# Fitting an antibody to the helices and loops of a kinesin light chain

How can one antibody satisfy charged helices, which need polar partners, and neighbouring loops that mix hydrogen-bonding groups with greasy side chains? That is the problem posed by this site on kinesin light chain from Rotaria.

Target sequence, possibly one domain of the protein: MGDYLKSLCSHEKALEMLQKTLPQNHPSLANSYSNIGLVHMSMGEYTKAILCYEKALEIRQKIFPSNHPDLATSYNDMGLINAKTGEYSKALSFYEKAVEMYENAPSPDHPNLAISYNNIG

Starting antibody Fv: VH: EVQLQQSGPGLVKPSQTLSLTCAISGDSISGNGILWNWIRQSPSRGLEWLGRTLYYKGWWNDYAVSVKSRITINPDTSKNQFSLQLNSVTPEDTAVYYCARIGPDLDGGGSRFGLGVWGQGTMVTVSS VL: QAVVTQPASVSGSPGQSITISCTGTSSDIVISNDFSWYQQHPGKAPKLIIYEDSERPSGISYRFSGSKSGNTASLTISGLQAEDEANYYCSSFNNGVSFGGGTKVTVL

Structure prediction before any mutation:
């Protein structure tokens, strides 16, 4: 538990610094939101995790092509958090999109593809 | 001031490849957070986004589903330009073709999600 | 590809305000739509007039204003003038770029 709080503090500091120096929809900001979301997910703070993952996905949806692995990862993360919160119909929609994107990516045997297939099942 | 200057032939025969170039001045093609787009416009289809290229830890292309099997967009960093190739054209590909930039305004505006700079347009007719 | 829908035409008299609506795709995987608006006079390239739902680029008249509610964006032109007669396109950025079919504005 203490390691999560230390990690969260470090990631939030990094986000603050990046926000001062980068355009508001830069991919590095999406990475920061995704990292913070993962820490909240690990702490069981699902409402906060959803907000962070949504912000990362919002940026990535606007910037990245459909075959970019970070965008596919954001869809998979949204599937996971929605499944954790009982939003199974939403979770399925996100997982199906992630599978579609991984299958069209340069490395279609990516480990996250197997995870996404399992999560649909 | 960012400007986009288009070049390329205005007449292409059916089954050939349409090839256009967009030269960039006042900005770098590998600029941080910049998306370089091709769009076309015809009376029957209106404005139609074709695809874009992006530099972020390497080059990435994003193509509209409708043309994905026939389109290639190539950046050229040494000439600071990017190209459009559309293979196997038919008369339905007749349109005005535009290149356009999505990115921050260089004069202090914060826009990231608007096509703020457009090329002059190139009328391409596909006819025998 | 996402579908963006707008009316085919809108008309108004000089000095009046008109509003063009634009509706984007709604689905479980679309987090939000950011809308932009373009003005196009005949023979010219489109010109960005509103970005990120409501922001005006430098040099665009304050008579043009944008707003969004849910997946529906609105462009309002106040104090309608003859030079506002043009085609207006809305666009969203969601897995690429999607354009509406355009709205012809006629000044009576």
């Amino acid at each position: 538990m203490g390691d999560y709080l230390k990690s969260l503090c470090s990631h939030e500091k990094a986000l603050e610094m990046l926000q001062k120096t980068l355009p508001q929809n830069h991919p590095s900001l999406a990475n920061s939101y995704s990292n913070i979301g993962l820490v909240h997910m690990s702490m069981g703070e699902y409402t906060k995790a959803i907000l962070c993952y949504e912000k990362a996905l919002e940026i990535r949806q606007k910037i990245f092509p459909s075959n970019h692995p970070d965008l596919a990862t954001s869809y998979n993360d949204m599937g996971l958090i929605n499944a954790k919160t009982g939003e199974y119909s939403k979770a399925l929609s996100f997982y199906e999109k992630a599978v579609e994107m991984y299958e069209n990516a340069p490395s279609p045997d990516h480990p996250n593809l197997a995870i996404s297939y399992n999560n649909i099942g | 001031e960012v400007q986009l200057q288009q070049s390329g032939p205005g007449l292409v025969k059916p089954s050939q490849t349409l090839s256009l170039t967009c030269a960039i001045s006042g900005d770098s093609i590998s600029g941080n957070g910049i998306l370089w787009n091709w769009i076309r416009q015809s009376p029957s289809r209106g404005l139609e986004w074709l695809g874009r290229t992006l530099y972020y830890k390497g080059w990435w292309n994003d193509y509209a589903v409708s043309v994905k099997s026939r389109i290639t967009i190539n950046p050229d960093t040494s000439k600071n330009q990017f190209s459009l190739q559309l293979n196997s054209v038919t008369p339905e590909d007749t349109a005005v073709y535009y290149c356009a930039r999505i990115g921050p305004d260089l004069d202090g505006g914060g826009s990231r999600f608007g096509l703020g700079v457009w090329g002059q347009g190139t009328m391409v007719t596909v006819s025998s | 590809q996402a579908v963006v829908t707008q009316p085919a035409s809108v008309s108004g008299s000089p000095g009046q305000s008109i509003t063009i609506s634009c509706t984007g795709t709604s689905s479980d995987i679309v987090i939000s739509n950011d809308f932009s608006w373009y003005q196009q006079h005949p023979g010219k390239a489109p010109k960005l007039i509103i970005y990120e739902d409501s922001e005006r680029p430098s040099g665009i008249s304050y008579r043009f204003s944008g707003s969004k509610s849910g997946n529906t964006a609105s462009l309002t032109i106040s104090g309608l003038q003859a030079e506002d007669e043009a085609n207006y396109y809305c666009s969203s950025f969601n897995n690429g770029v999607s354009f509406g079919g355009g709205t012809k504005v006629t000044v009576l």

Antibody residues are marked VH or VL and numbered sequentially along each chain; all others belong to the target. Every structure and binding effect here is computed, not measured.

## VH G33A + VL I29L + VL N94Y

Does this candidate bind better or worse than the starting design?

Result: Better; predicted binding improves, and it becomes the current lead.

VH Ala33 rests against target Pro27, where glycine made no lasting contact. VL Leu29 keeps isoleucine's backbone hydrogen bond to target Gln61 and its packing against Ser93, Phe94 and Lys97, and also reaches Tyr75. VL Tyr94 lies against Gln61, which asparagine only grazed. Hydrogen bonds to Ser93 and Tyr75 disappear elsewhere, so the combined packing plausibly outweighs them.

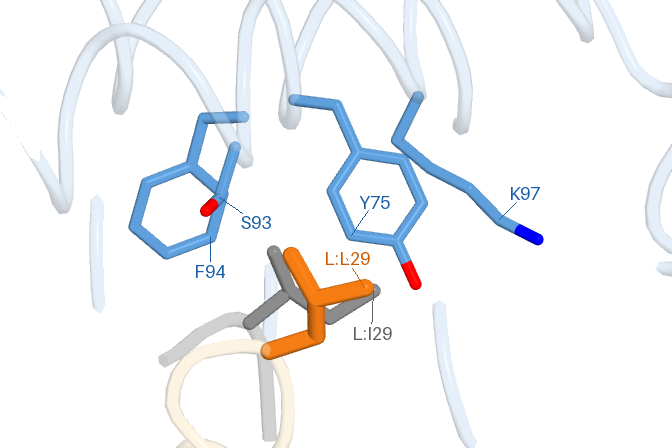
VL I29L, with the old side chain gray, the new one orange, and target Tyr75, Ser93, Phe94 and Lys97 blue. Each close-up shows one of several predicted models, with close polar atoms joined by dashes; only those that persist from model to model count as bonds in the text.

## VH S111M + VL D28M + VL S32N

Do these changes make a better binder?

Result: No, a worse one is predicted, so the lead stays.

VH Ser111 sits against target Pro23 and Gln24, but methionine finds no stable partner. VL Met28 firms up a faint contact with Lys90, and VL Asn32 adds a hydrogen bond to Glu58. Losing the small serine's fit may cost more than those gains repay.

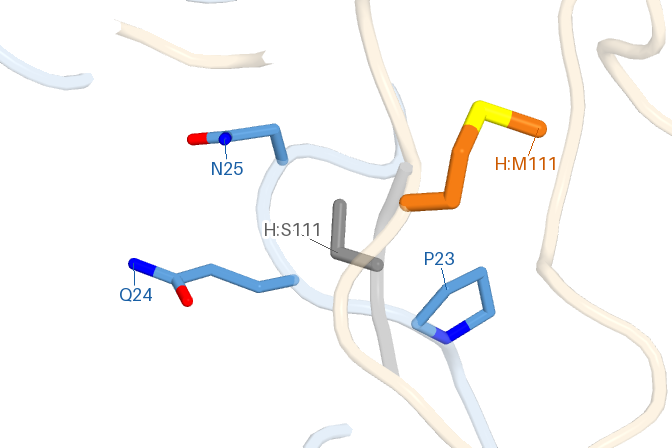
VH S111M beside target Pro23, Gln24 and Asn25.

## VH F113Y + VL E52K

Should you expect this pair to leave binding intact or alter it?

Result: Alter it, much for the worse in the prediction. Neither change is kept.

VH Phe113 contacts target Asn25, Lys62 and Ile63; tyrosine trades the last two for Gln24. VL Lys52 hydrogen-bonds to Gln24 just as glutamate did. Either the displaced ring or the reversed charge could be responsible.

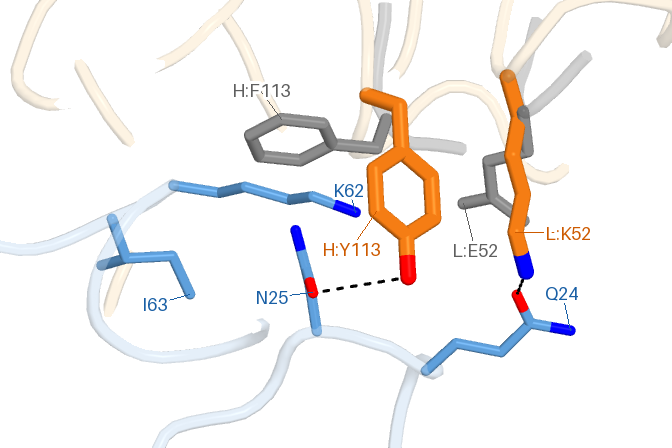
VH F113Y + VL E52K with target Gln24, Asn25, Lys62 and Ile63.

## VH L35S + VH P104E + VL L29I

Would this candidate bind better or worse than the current lead?

Result: Far worse; computed binding drops sharply, and the lead stands.

In the lead, VH Leu35 brushes target Lys62 and Ile63, VH Pro104 meets Pro23, and VL Leu29 nestles among Tyr75, Ser93, Phe94 and Lys97. The candidate cannot be placed reliably, so its contacts are unknown. Since the starting design accommodates VL Ile29, the two polar VH replacements are likelier culprits.

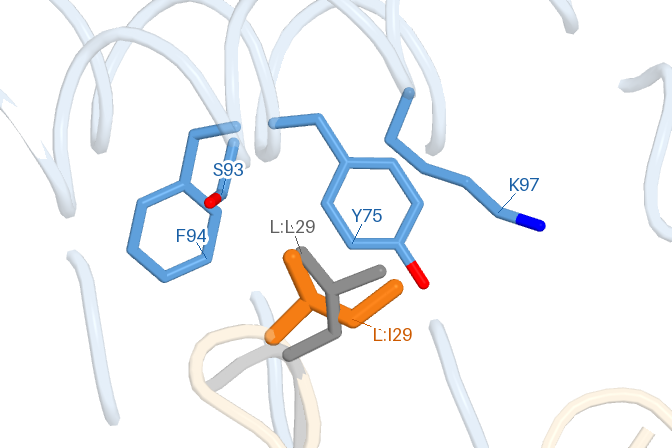
VL L29I with target Tyr75, Ser93, Phe94 and Lys97.

## VH L35H + VH F113L

Does this pair improve the binder?

Result: No, it is predicted to be far worse and is discarded.

VH His35 turns a glancing contact into packing against target Ile63 and a hydrogen bond to its backbone. VH Leu113 keeps Lys62 but loses Asn25 and Ile63. Elsewhere, VH gains loop contacts while VL Ile31 leaves Glu54. Leucine may be too small to replace the ring, though a burial cost for histidine is also possible.

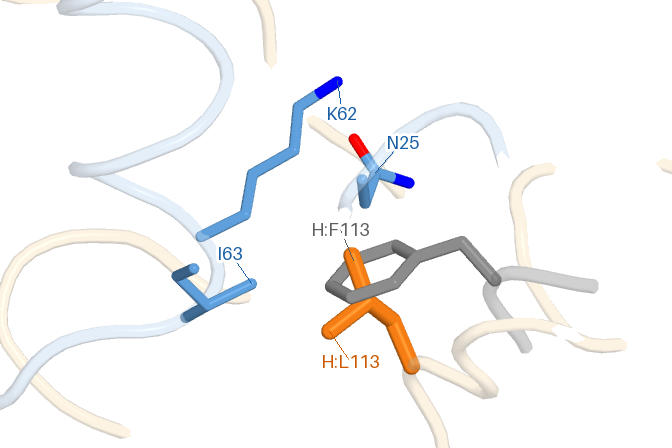
VH F113L with target Asn25, Lys62 and Ile63.

## VH N32S

Will binding stay the same with this change, or shift?

Result: It is predicted to shift for the better, giving a new lead.

VH Asn32 hardly reaches target His26, whereas serine hydrogen-bonds to it. VH Tyr56 also settles against His26. This lone change earns the credit, probably because the shorter side chain places its polar group more suitably.

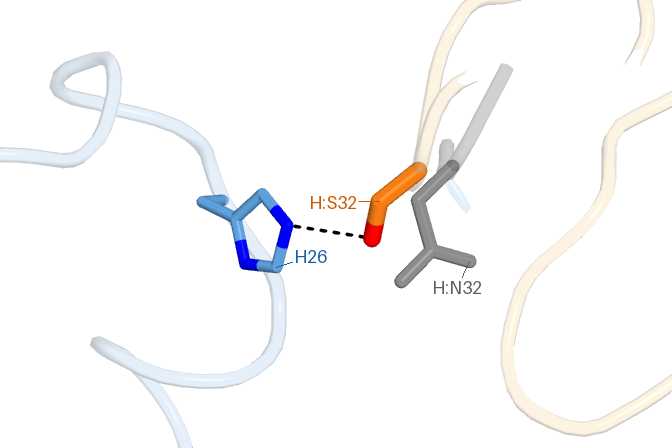
VH N32S beside target His26.

## VH S32H + VL D28W + VL E52Y

If you ordered this candidate, should you expect better or worse binding?

Result: Worse; modelled binding drops, and the lead is retained.

VL Trp28 packs against target Lys90 and Ser93, while VL Tyr52 contacts Gln24 and hydrogen-bonds to Asn25, both replacing marginal contacts. However, VH His32 loses serine's bond to His26, and VH Tyr56 loses its His26 packing and Asn31 hydrogen bond. That disruption appears to outweigh the added aromatic surface.

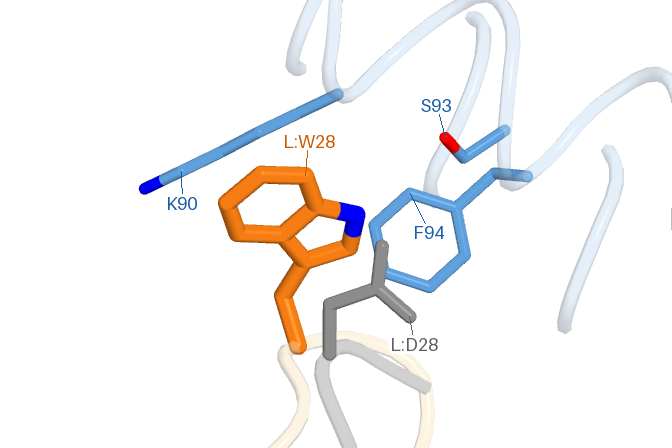
VL D28W with target Lys90, Ser93 and Phe94.

## VH L35I + VL V30I + VL S32G

Is this candidate a better binder?

Result: No, a worse one by prediction, so nothing carries forward.

VH Ile35 contacts target Ile63 as leucine did, and VL Ile30, like valine, only skims Gln61. VL Gly32 gives up serine's hydrogen bond and packing with Glu58, and VH Tyr56 slips off His26. Despite new backbone hydrogen bonds elsewhere, these losses and glycine's flexibility may explain the decline.

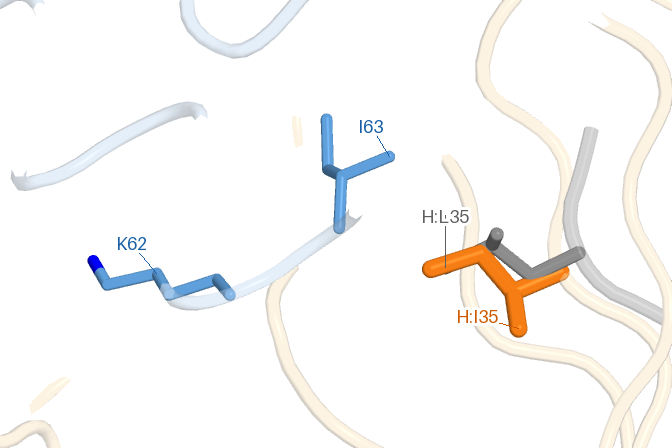
VH L35I with target Lys62 and Ile63.

## VH Y56R + VL D28G + VL E52K

Do these changes preserve binding or move it?

Result: They move predicted binding far downward, leaving the lead in place.

VH Tyr56 ordinarily lies against target His26, Pro27 and Phe64 and hydrogen-bonds to Asn31, while VL Asp28 and VL Glu52 touch the target only lightly. No dependable arrangement emerges for the candidate. Flexible, charged arginine seems a poor substitute for that ring, but VL E52K also appears in an earlier steep decline.

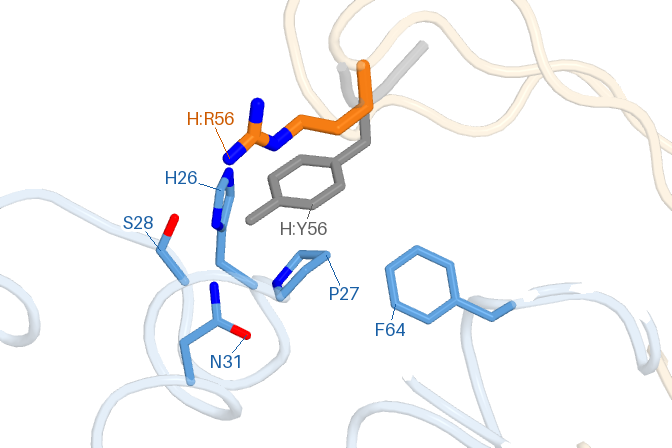
VH Y56R laid onto the earlier design's pose, with target His26, Pro27, Ser28, Asn31 and Phe64.

## VH L54M + VL D34E

Does this pair bind better or worse than the current lead?

Result: Better; computed binding improves, and both changes are adopted.

VH Met54 covers target Phe64 as leucine did. VL Glu34 retains aspartate's salt bridge with Lys62 and its proximity to the like-charged Glu58. VL Ser32 actually loses its hydrogen bond to Glu58. The contacts do not explain this gain.

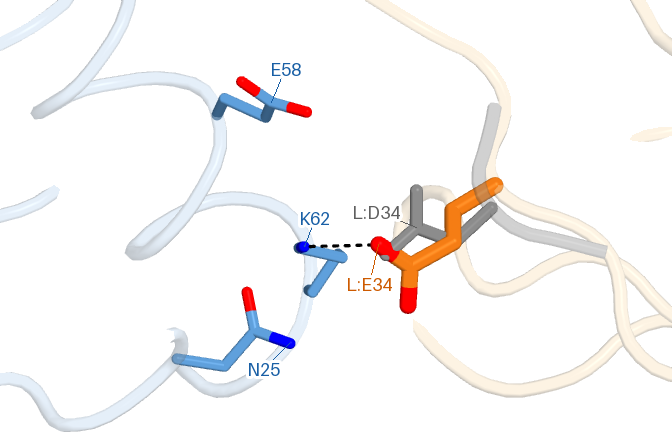
VL D34E with target Asn25, Glu58 and Lys62.

## VH N61Q

Does this change make a better binder?

Result: No, predicted binding is about the same, and the lead is unchanged.

Both amides merely graze target Pro65, so an extra methylene at this edge probably has little to act on.

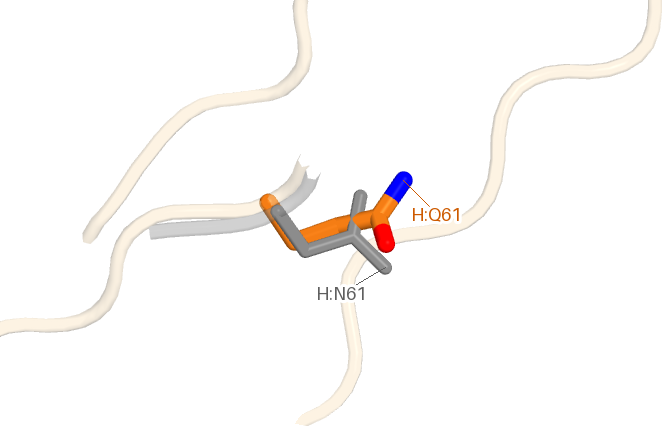
VH N61Q, with no target residue close enough to draw.

## VH Y56T + VL V30T + VL N95A

Should you expect binding to hold steady or shift?

Result: Expect a large shift for the worse. The candidate is set aside.

VH Thr56 only brushes target Phe64 and His68, surrendering tyrosine's packing and its bond to Asn31. VH Ala33 switches from Pro27 to His26. VL Thr30 stays marginal to Gln61, and VL Ala95 loses a faint contact there. The missing ring is the likeliest cause, although it is not tested alone.

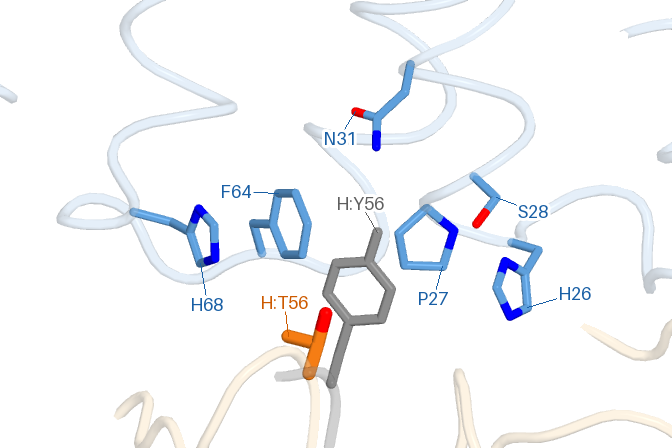
VH Y56T with target His26, Pro27, Ser28, Asn31, Phe64 and His68.

## VH F113E

Is binding better or worse with this change?

Result: Worse; predicted binding drops, so phenylalanine stays.

VH Glu113 hydrogen-bonds to target Asn25 but abandons Lys62 and Ile63, and VL Glu52 loses its bond to Gln24. Tyrosine, leucine and glutamate all lose Ile63, suggesting that phenylalanine's value lies in spanning from Asn25 to that nonpolar side chain.

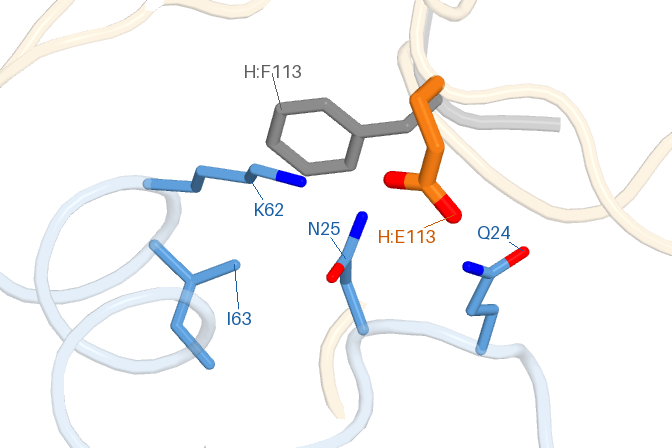
VH F113E with target Gln24, Asn25, Lys62 and Ile63.

## VH G108Y + VL V30K + VL F93Y

Do these changes improve the binder?

Result: Yes, they are predicted to, and this candidate takes the lead.

VH Tyr108, like glycine, makes no persistent contact. VL Lys30 still only skims target Gln61, and VL Tyr93 keeps phenylalanine's packing against Lys62. Nearby, VL Ile31 and VL Ser32 gain backbone hydrogen bonds to Gln61, and VL Ile31 reaches Glu58. The benefit may come indirectly from loop positioning, with no single change identifiable as its source.

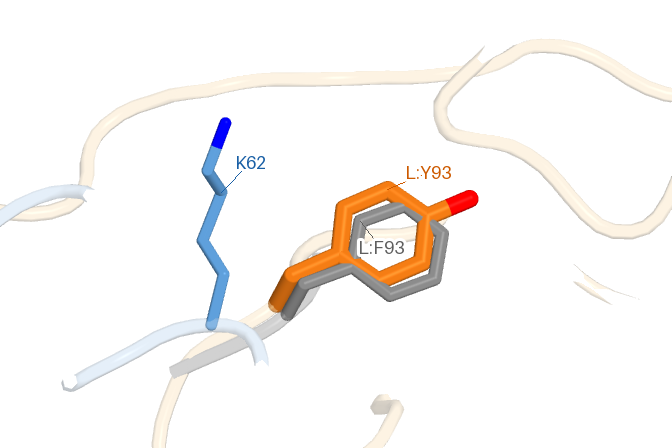
VL F93Y beside target Lys62.

## What this target wants

That last candidate is the best overall, predicted to bind far better than the start. It carries VH N32S + G33A + L54M + G108Y and VL I29L + V30K + D34E + F93Y + N94Y.

Final sequence: VH: EVQLQQSGPGLVKPSQTLSLTCAISGDSISGSAILWNWIRQSPSRGLEWLGRTMYYKGWWNDYAVSVKSRITINPDTSKNQFSLQLNSVTPEDTAVYYCARIGPDLDYGGSRFGLGVWGQGTMVTVSS VL: QAVVTQPASVSGSPGQSITISCTGTSSDLKISNEFSWYQQHPGKAPKLIIYEDSERPSGISYRFSGSKSGNTASLTISGLQAEDEANYYCSSYYNGVSFGGGTKVTVL

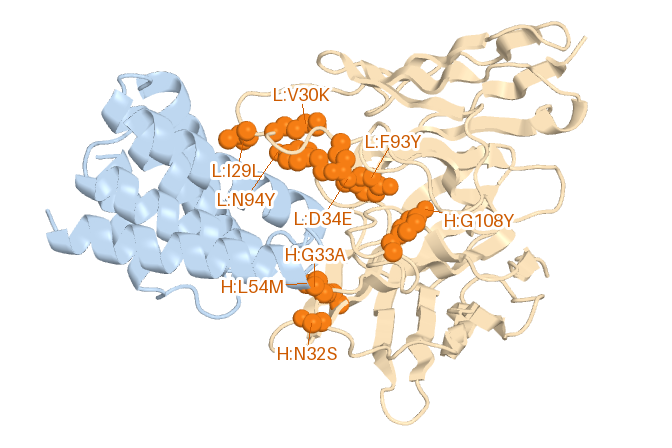
The final complex, with the target pale blue, the binder pale orange, and side chains that differ from the start as orange spheres.

Around the target's loops, the predictions favor two particular rings: VH Phe113 spanning Asn25, Lys62 and Ile63, and VH Tyr56 covering His26, Pro27 and Phe64 while bonding to Asn31. Small residues suit the nearby positions: VH Ser32 at His26, VH Ala33 at Pro27, and VH Ser111 at Pro23 and Gln24. VH Met54, VH Trp60 and VH Pro104 supply further nonpolar packing.

Along the helices, they favor aliphatic VL Leu29 and VL Ile31, aromatic VL Tyr93 and VL Tyr94, an acid at VL 34 for Lys62, and backbone hydrogen bonds to Gln61.

They discourage replacing either VH ring, putting bulk at VH 32 or VH 111, or using a polar residue at VH 35, lysine at VL 52 or glycine at VL 32. Only the preferences for VH Ser32 over asparagine and VH Phe113 over glutamate rest on single changes; the rest are inferred from grouped changes and modelled contacts.